Designing a helical minibinder against a DUF2203 family protein

The chemical problem at this site on a bacterial DUF2203 family protein was to cover a largely nonpolar helical surface while accommodating the arginines, acidic side chains and exposed loop backbone around it. The starting binder had 64 residues in two helices. All structures and binding effects here came from computation, not experiment.

Target: MNPGATGEATLARQRFHKLFSAEEANQLLPRLQILIRELQVQANALRERIRELARADERLRGLDLPEVLERYPELAPLAARMSELAAEIESTGGLLKDIDLGLVDFPFEIGETGDGEVEIGFLCWQYGEPNIVAWHPLGDGFAGRRPLPGASKVYLN

Starting binder: SPIAIIAALAFLLLLYMSRKPFDEYKKKKENGEDDDEEFDEFINKILNLFIESVQIFRELKEKQ

The predicted pose of the binder on its target:
């Protein structure tokens, strides 16, 4: 038994209340496409507003985040909207991994070991993909994604 | 709403977690290493901490 691998699976199991099938996760994608797109819009709006303020006020670059928000309270509603969108995405049980790339992971059971232990991995979806076609093991990320057996992107027949 | 409460708490956690990245950026600014690319990377780091803050709060809630 690999102690590191066993400890990671145990911690992941403790973190995840819901494990997904690919079919269950695919049912969430229409909603997630909308939420991710809106989150990206809000993130870009916040970035652009901060850039505008920093060009007009050189002192902004020397302030910490509480000082920035005190001086420019108009930033707080943008950040709050982003927080609401991120929380709504995560309320589905999906794990938001990257805003700009639009990455969402879904905990799923890879399989069971011979002693009945459940191995956990992640179905891996990127904004713009029509359905889930990939996964990665615990400890890997998007770069380590592998094809999901029997899945392909849905196109015209 | 419960989502708004979670979002507000995650935002407060972001303020706490952002102190170290801000200190690092201020050191670059004092050394004259501040340009638009460094500032953009700093802003993106703060937004990535935002994702972490939402995940941390969700993990704490689930342990109850």
């Amino acid at each position: 038994m690999n102690p590191g691998a066993t400890g990671e699976a145990t911690l992941a199991r403790q973190r995840f209340h819901k494990l997904f099938s690919a079919e269950e996760a695919n049912q969430l994608l229409p909603r997630l496409q909308i939420l991710i797109r809106e989150l990206q819009v809000q993130a870009n709006a916040l970035r652009e507003r901060i850039r505008e303020l920093a060009r007009a006020d050189e002192r902004l670059r020397g302030l910490d985040l509480p000082e920035v928000l005190e001086r420019y309270p108009e930033l707080a509603p943008l950040a709050a909207r982003m927080s609401e969108l991120a929380a709504e995405i995560e309320s589905t049980g999906g794990l938001l991994k990257d805003i700009d790339l639009g990455l969402v992971d879904f905990p799923f059971e890879i399989g069971e070991t011979g002693d009945g232990e459940v191995e956990i991995g992640f179905l891996c979806w990127q904004y713009g993909e029509p359905n889930i076609v990939a996964w990665h093991p615990l400890g890997d990320g998007f770069a380590g994604r592998r094809p999901l057996p029997g899945a392909s992107k849905v196109y015209l027949n | 709403s419960p989502i708004a409460i979670i979002a507000a708490l995650a935002f407060l956690l972001l303020l706490y977690m952002s102190r170290k990245p801000f200190d690092e950026y201020k050191k670059k600014k004092e050394n004259g290493e501040d340009d638009d690319e460094e500032f953009d990377e700093f802003i993106n780091k703060i937004l990535n901490l935002f994702i972490e803050s939402v995940q941390i709060f969700r993990e704490l809630k689930e342990k109850q």

Each mutant was compared with the parent, meaning the best design up to that point. Substitutions always refer to the binder.

1. F11Y+D23K: predicted binding improved over the parent. F11 had packed against target L69, and tyrosine kept that contact while also reaching target L65. Position 23 made no lasting contact with either charge, and binder R58 gained a hydrogen bond to the backbone of target E90. The credit could not be divided, and both substitutions were carried forward.

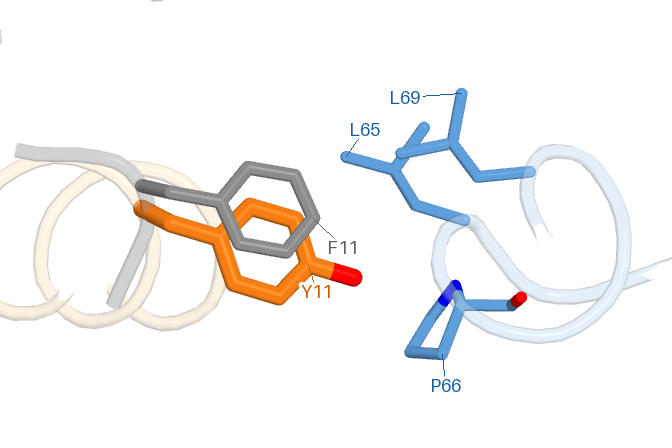
F11Y by target L65, P66 and L69, with the old binder overlaid on the new pose (old side chain gray, new orange, target blue). These views use one predicted model apiece and draw its polar contacts as dashes; the text counts only contacts that most of the models share.

2. As far as binding the target goes, L47K+N48T was predicted to be highly detrimental. L47 had rested against target R47 and M82, while N48 only grazed target D98 and I99. The mutant could not be placed reliably. Putting a positive charge into a packed position beside an arginine was the likeliest cause.

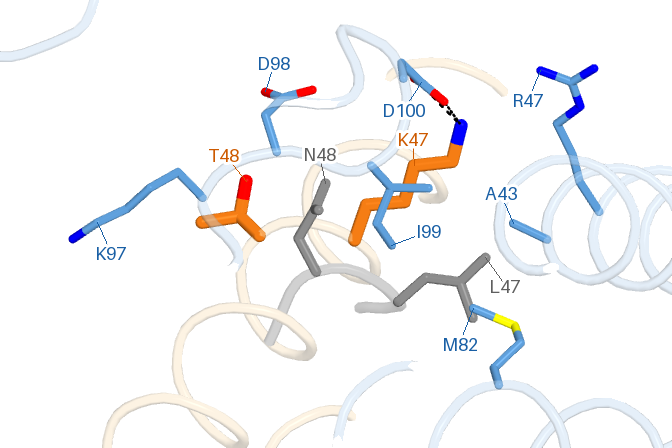
L47K+N48T with target A43, R47, M82 and K97 through D100.

3. With K29V+Q55P, predicted binding came out weaker than for the parent. The shorter valine kept target R61 but lost G62. P55 still touched target E90, as glutamine had, but proline lacks a backbone NH and may have strained the second helix.

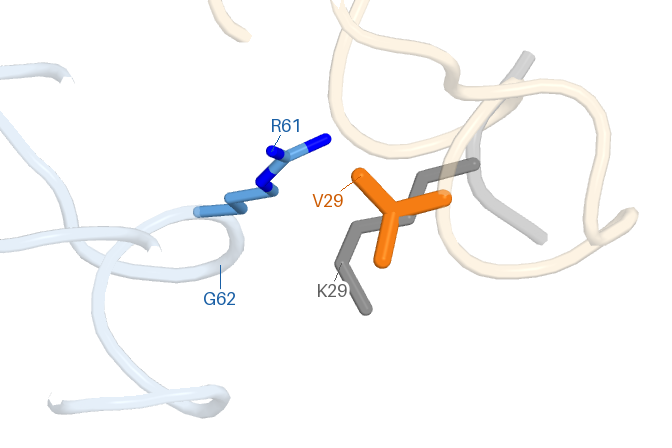
K29V beside target R61 and G62.

4. F22H+I51A: predicted binding improved greatly over the parent. F22 had packed on target D64 and L65, whereas histidine lay against L63 and D64 and hydrogen-bonded to the backbone of G62 and L63. A51 gave up target A86 but kept L96 and I99, perhaps letting the helix settle more comfortably. Both were kept, although their separate effects were unknown.

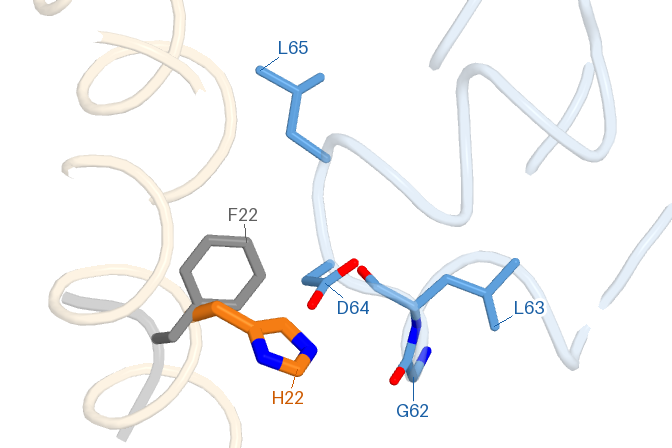
F22H beside target G62, L63, D64 and L65.

5. For target binding, F42Y+N48Q was predicted to be beneficial. N48 had only brushed target I99. Glutamine, one methylene longer, packed on target D98 and hydrogen-bonded to D100 and the I99 backbone. Y42 just grazed target L63 through L65, where phenylalanine had made no lasting contact. The contacts pointed to Q48 without proving it, and this mutant became the parent.

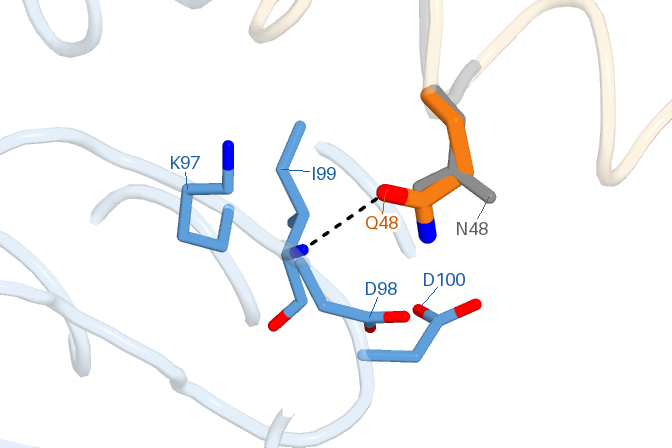
N48Q beside target K97, D98, I99 and D100.

6. With S18I+D40G, predicted binding came out much weaker than for the parent. Position 18 touched target L65 either way, but glycine erased the salt bridge from D40 to target R51. Glycine also tends to destabilize helices, so both effects may have mattered.

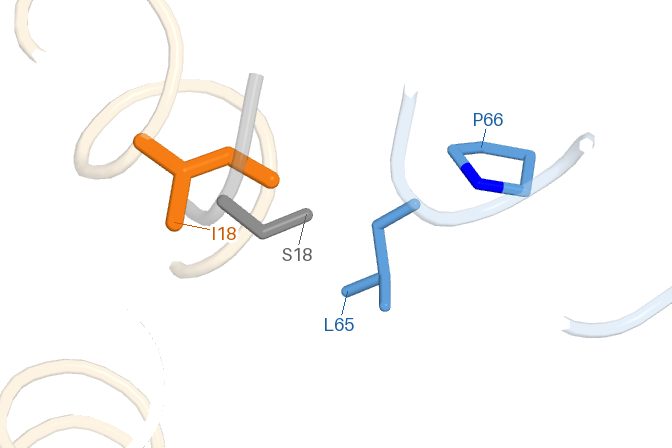
S18I near target L65 and P66.

7. L14W+R58K: predicted binding deteriorated versus the parent. Tryptophan packed on target L65 and A79, where leucine had made little contact. K58 retained the salt bridge to target E90 but traded arginine's hydrogen bonds to the G93 and G94 backbone for one to the E90 backbone. Charge alone may not have replaced the branched guanidinium group.

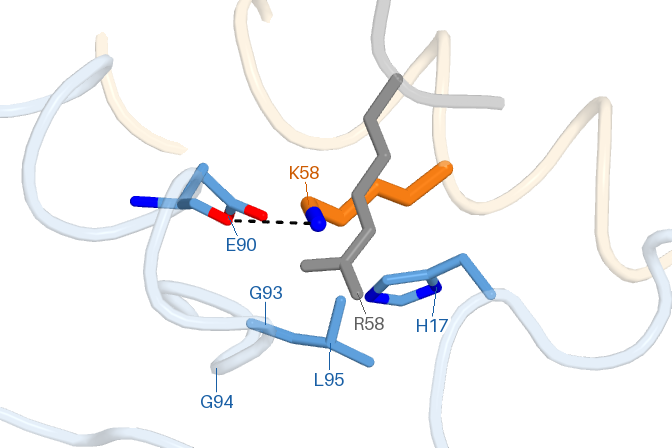
R58K with target H17, E90, G93, G94 and L95.

8. As for binding the target, L15A+Q55F was predicted to be detrimental. Trimming L15 preserved contact with target P66 but lost L65. F55 reached target L95, replacing glutamine's faint contacts with E90 and L96, while binder R58 lost its own packing on L95. The ring may simply have competed with its neighbor.

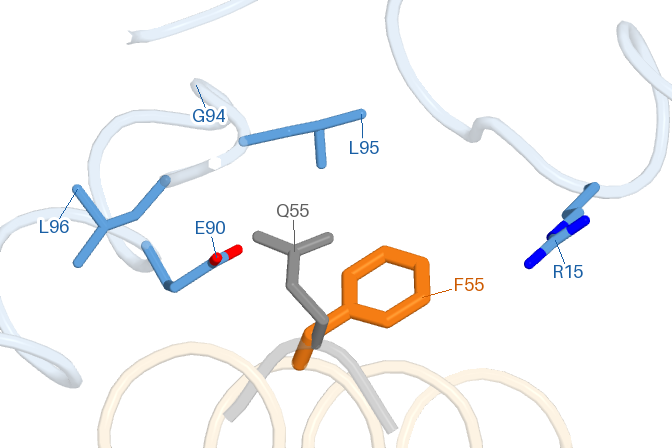
Q55F with target R15, E90, G94, L95 and L96.

9. With I3T+E62R, predicted binding came out about equal to the parent's. Threonine kept target A87 but lost E88 and S91. R62 packed on target R15 and hydrogen-bonded to its backbone, where glutamate had been only marginally engaged. The effects may have canceled or both been small, and the parent stayed.

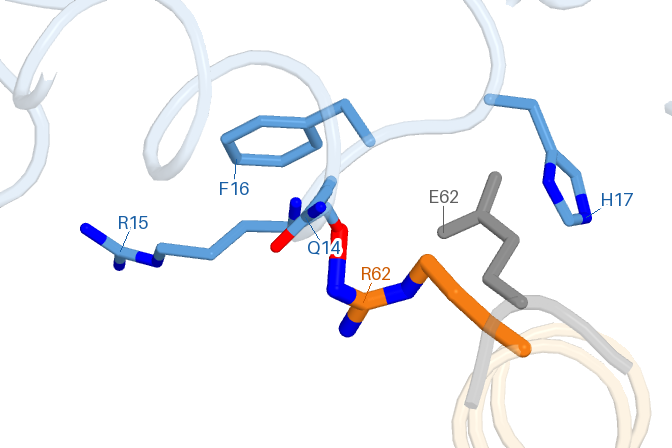
E62R beside target Q14, R15, F16 and H17.

10. A7V+F39D: predicted binding deteriorated sharply versus the parent, and no dependable pose emerged. A7 had sat against target E84, and F39 among target I50, A54, L60 and R61. Aspartate was a poor chemical match for that mostly nonpolar patch, though valine could also have crowded position 7.

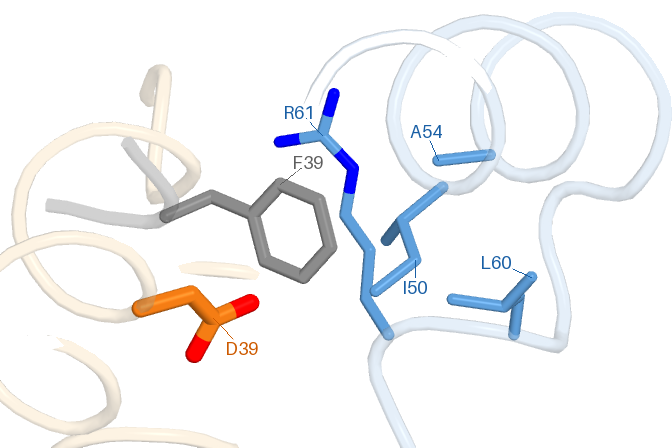
F39D with target I50, A54, L60 and R61, the mutant overlaid on the earlier design's pose.

11. As far as target binding goes, H22F+D40E was predicted to be neutral and was not kept. Phenylalanine preserved the packing on target G62, L63 and D64 but lost histidine's backbone hydrogen bonds, by then to R61 and L63. E40 maintained the salt bridge to target R51, suggesting that either acid could serve.

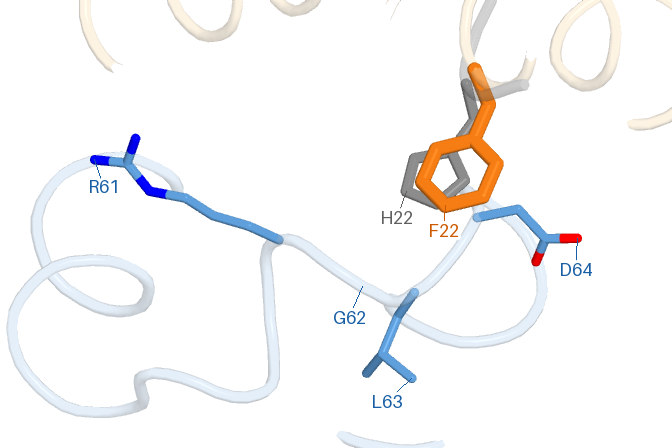
H22F with target R61, G62, L63 and D64.

12. With H22F+D35E, predicted binding again came out level with the parent, which stayed. F22 behaved as before, and E35 touched target R61 without aspartate's salt bridge. These two neutral results suggested that histidine's hydrogen bonds were dispensable, and indirectly that I51A had mattered more in mutant 4.

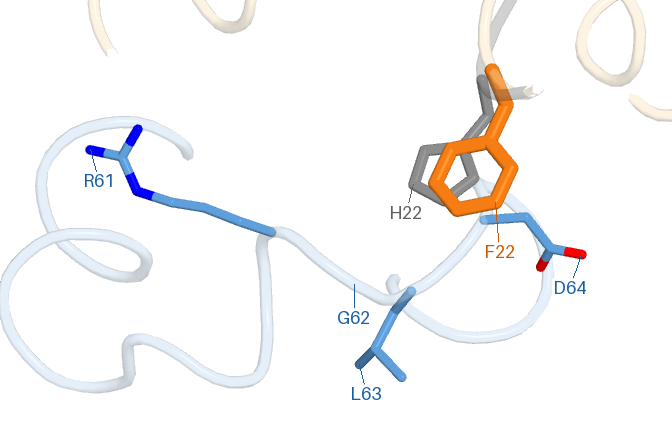
H22F in this mutant, beside target R61 through D64.

13. H22K+Q55I: predicted binding deteriorated versus the parent. Lysine exchanged the ring's packing and hydrogen bonds for salt bridges to target D64 and E67, and I55 packed more fully on target E90 and L96. The binder shifted, and its first helix lost contacts with target E84, A87 and S91. The new charge pairs may have favored a poorer overall fit.

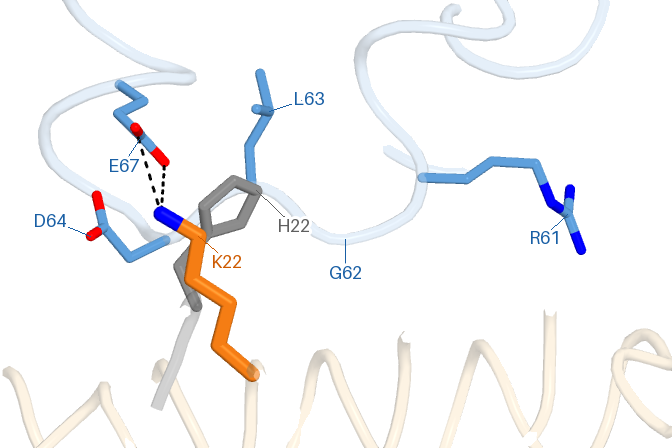
H22K with target R61 through D64 and E67.

14. For binding the target, A7L+V54I was predicted to be strongly detrimental. Both side chains grew, yet both lost contact. L7 no longer held target E84, and I54 only grazed target A86, where valine had fitted against A86, A87 and E90. Closely apposed helices probably left little room for extra bulk.

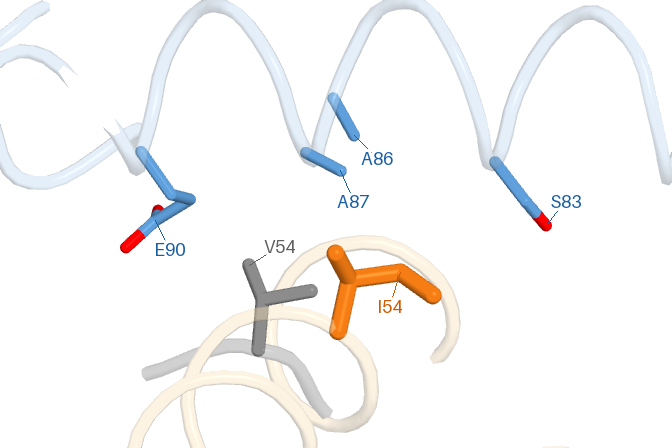
V54I with target S83, A86, A87 and E90.

15. With I3S+F50Y, predicted binding came out far weaker than for the parent. Serine lost nearly all of isoleucine's packing on target A87, E88 and S91. Y50 kept target A79, M82 and S83 and hydrogen-bonded to the A79 backbone, but lost L46. Its hydroxyl may have disturbed a snug nonpolar fit.

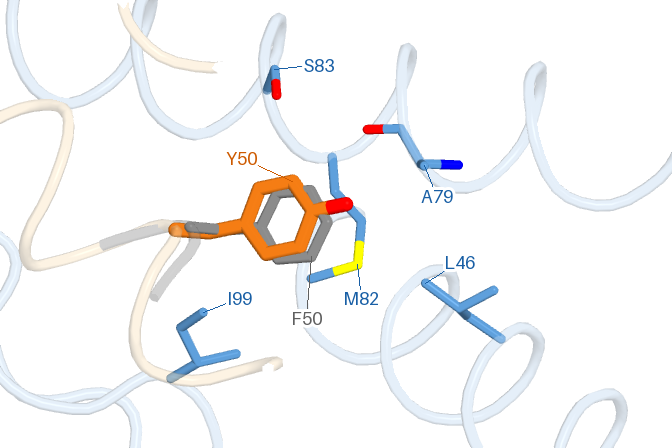
F50Y with target L46, A79, M82, S83 and I99.

16. I46A+F50Y: predicted binding deteriorated greatly versus the parent. A46 still touched target L65, while Y50 again gained the A79 hydrogen bond and lost target L46. Two large losses with different partners made tyrosine the leading suspect, although it was never tested alone.

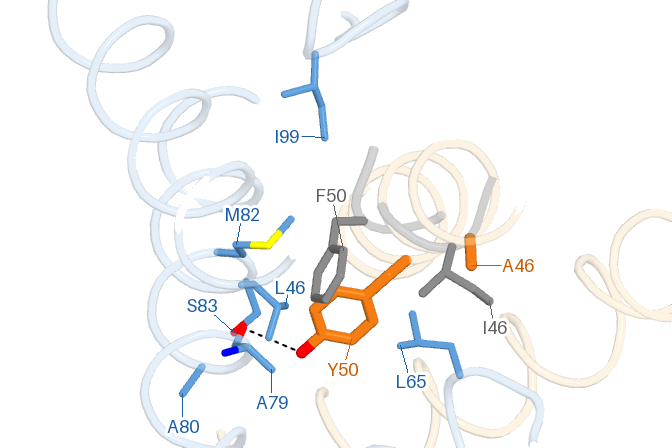
F50Y+I46A with target L46, L65, A79, A80, M82, S83 and I99.

17. As far as binding goes, R19V+A51L was predicted to be very detrimental. Valine removed the salt bridge from R19 to target D64. L51 kept target L96 and I99 and added D98, but its bulk may have been unwelcome, consistent with the gain when I51 was trimmed. Either substitution could have been responsible.

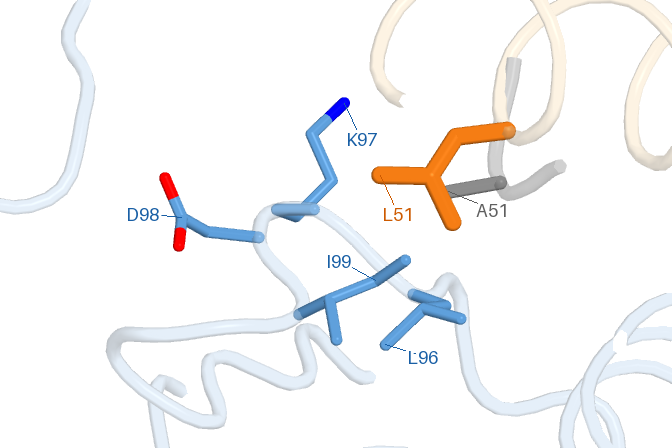
A51L beside target L96, K97, D98 and I99.

The best design was mutant 5, carrying F11Y+F22H+D23K+F42Y+N48Q+I51A. It had a confidently modeled interface and was predicted to bind far better than the starting binder.

Final binder: SPIAIIAALAYLLLLYMSRKPHKEYKKKKENGEDDDEEFDEYINKILQLFAESVQIFRELKEKQ

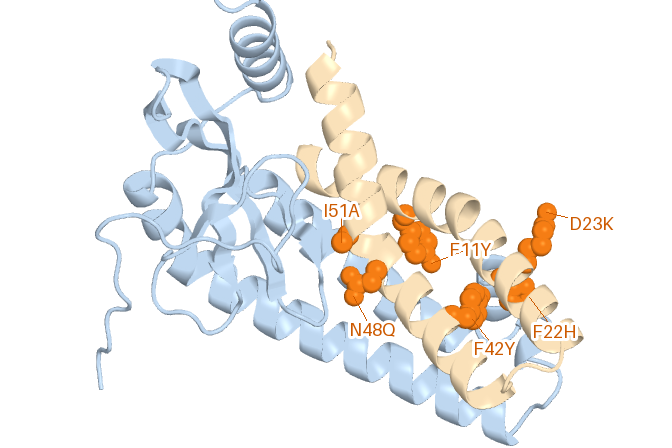
The final complex, with the target pale blue, the binder pale orange and side chains differing from the start as orange spheres.

Because substitutions came in pairs, preferences at single positions remained inferences. The predictions favored a nonpolar core on the second helix: F39 against target I50, A54 and L60, L47 against target L46 and M82, and F50 against target L46, A79 and M82. They also favored compact side chains at binder A7, A51 and V54. On the first helix, Y11 finished against target A79 and S83, L15 covered target L65 and P66, and either histidine or phenylalanine served at position 22.

Around that core, the favored polar contacts were binder R19 with target D64, an acid at binder 40 with target R51, binder Q48 with target I99 and D100, and binder R58 with target E90 and the nearby backbone. The changes to avoid, according to the predictions, were charges at 39 or 47, a hydroxyl at 50, extra bulk at 7, 51 or 54, and glycine or proline within the second helix.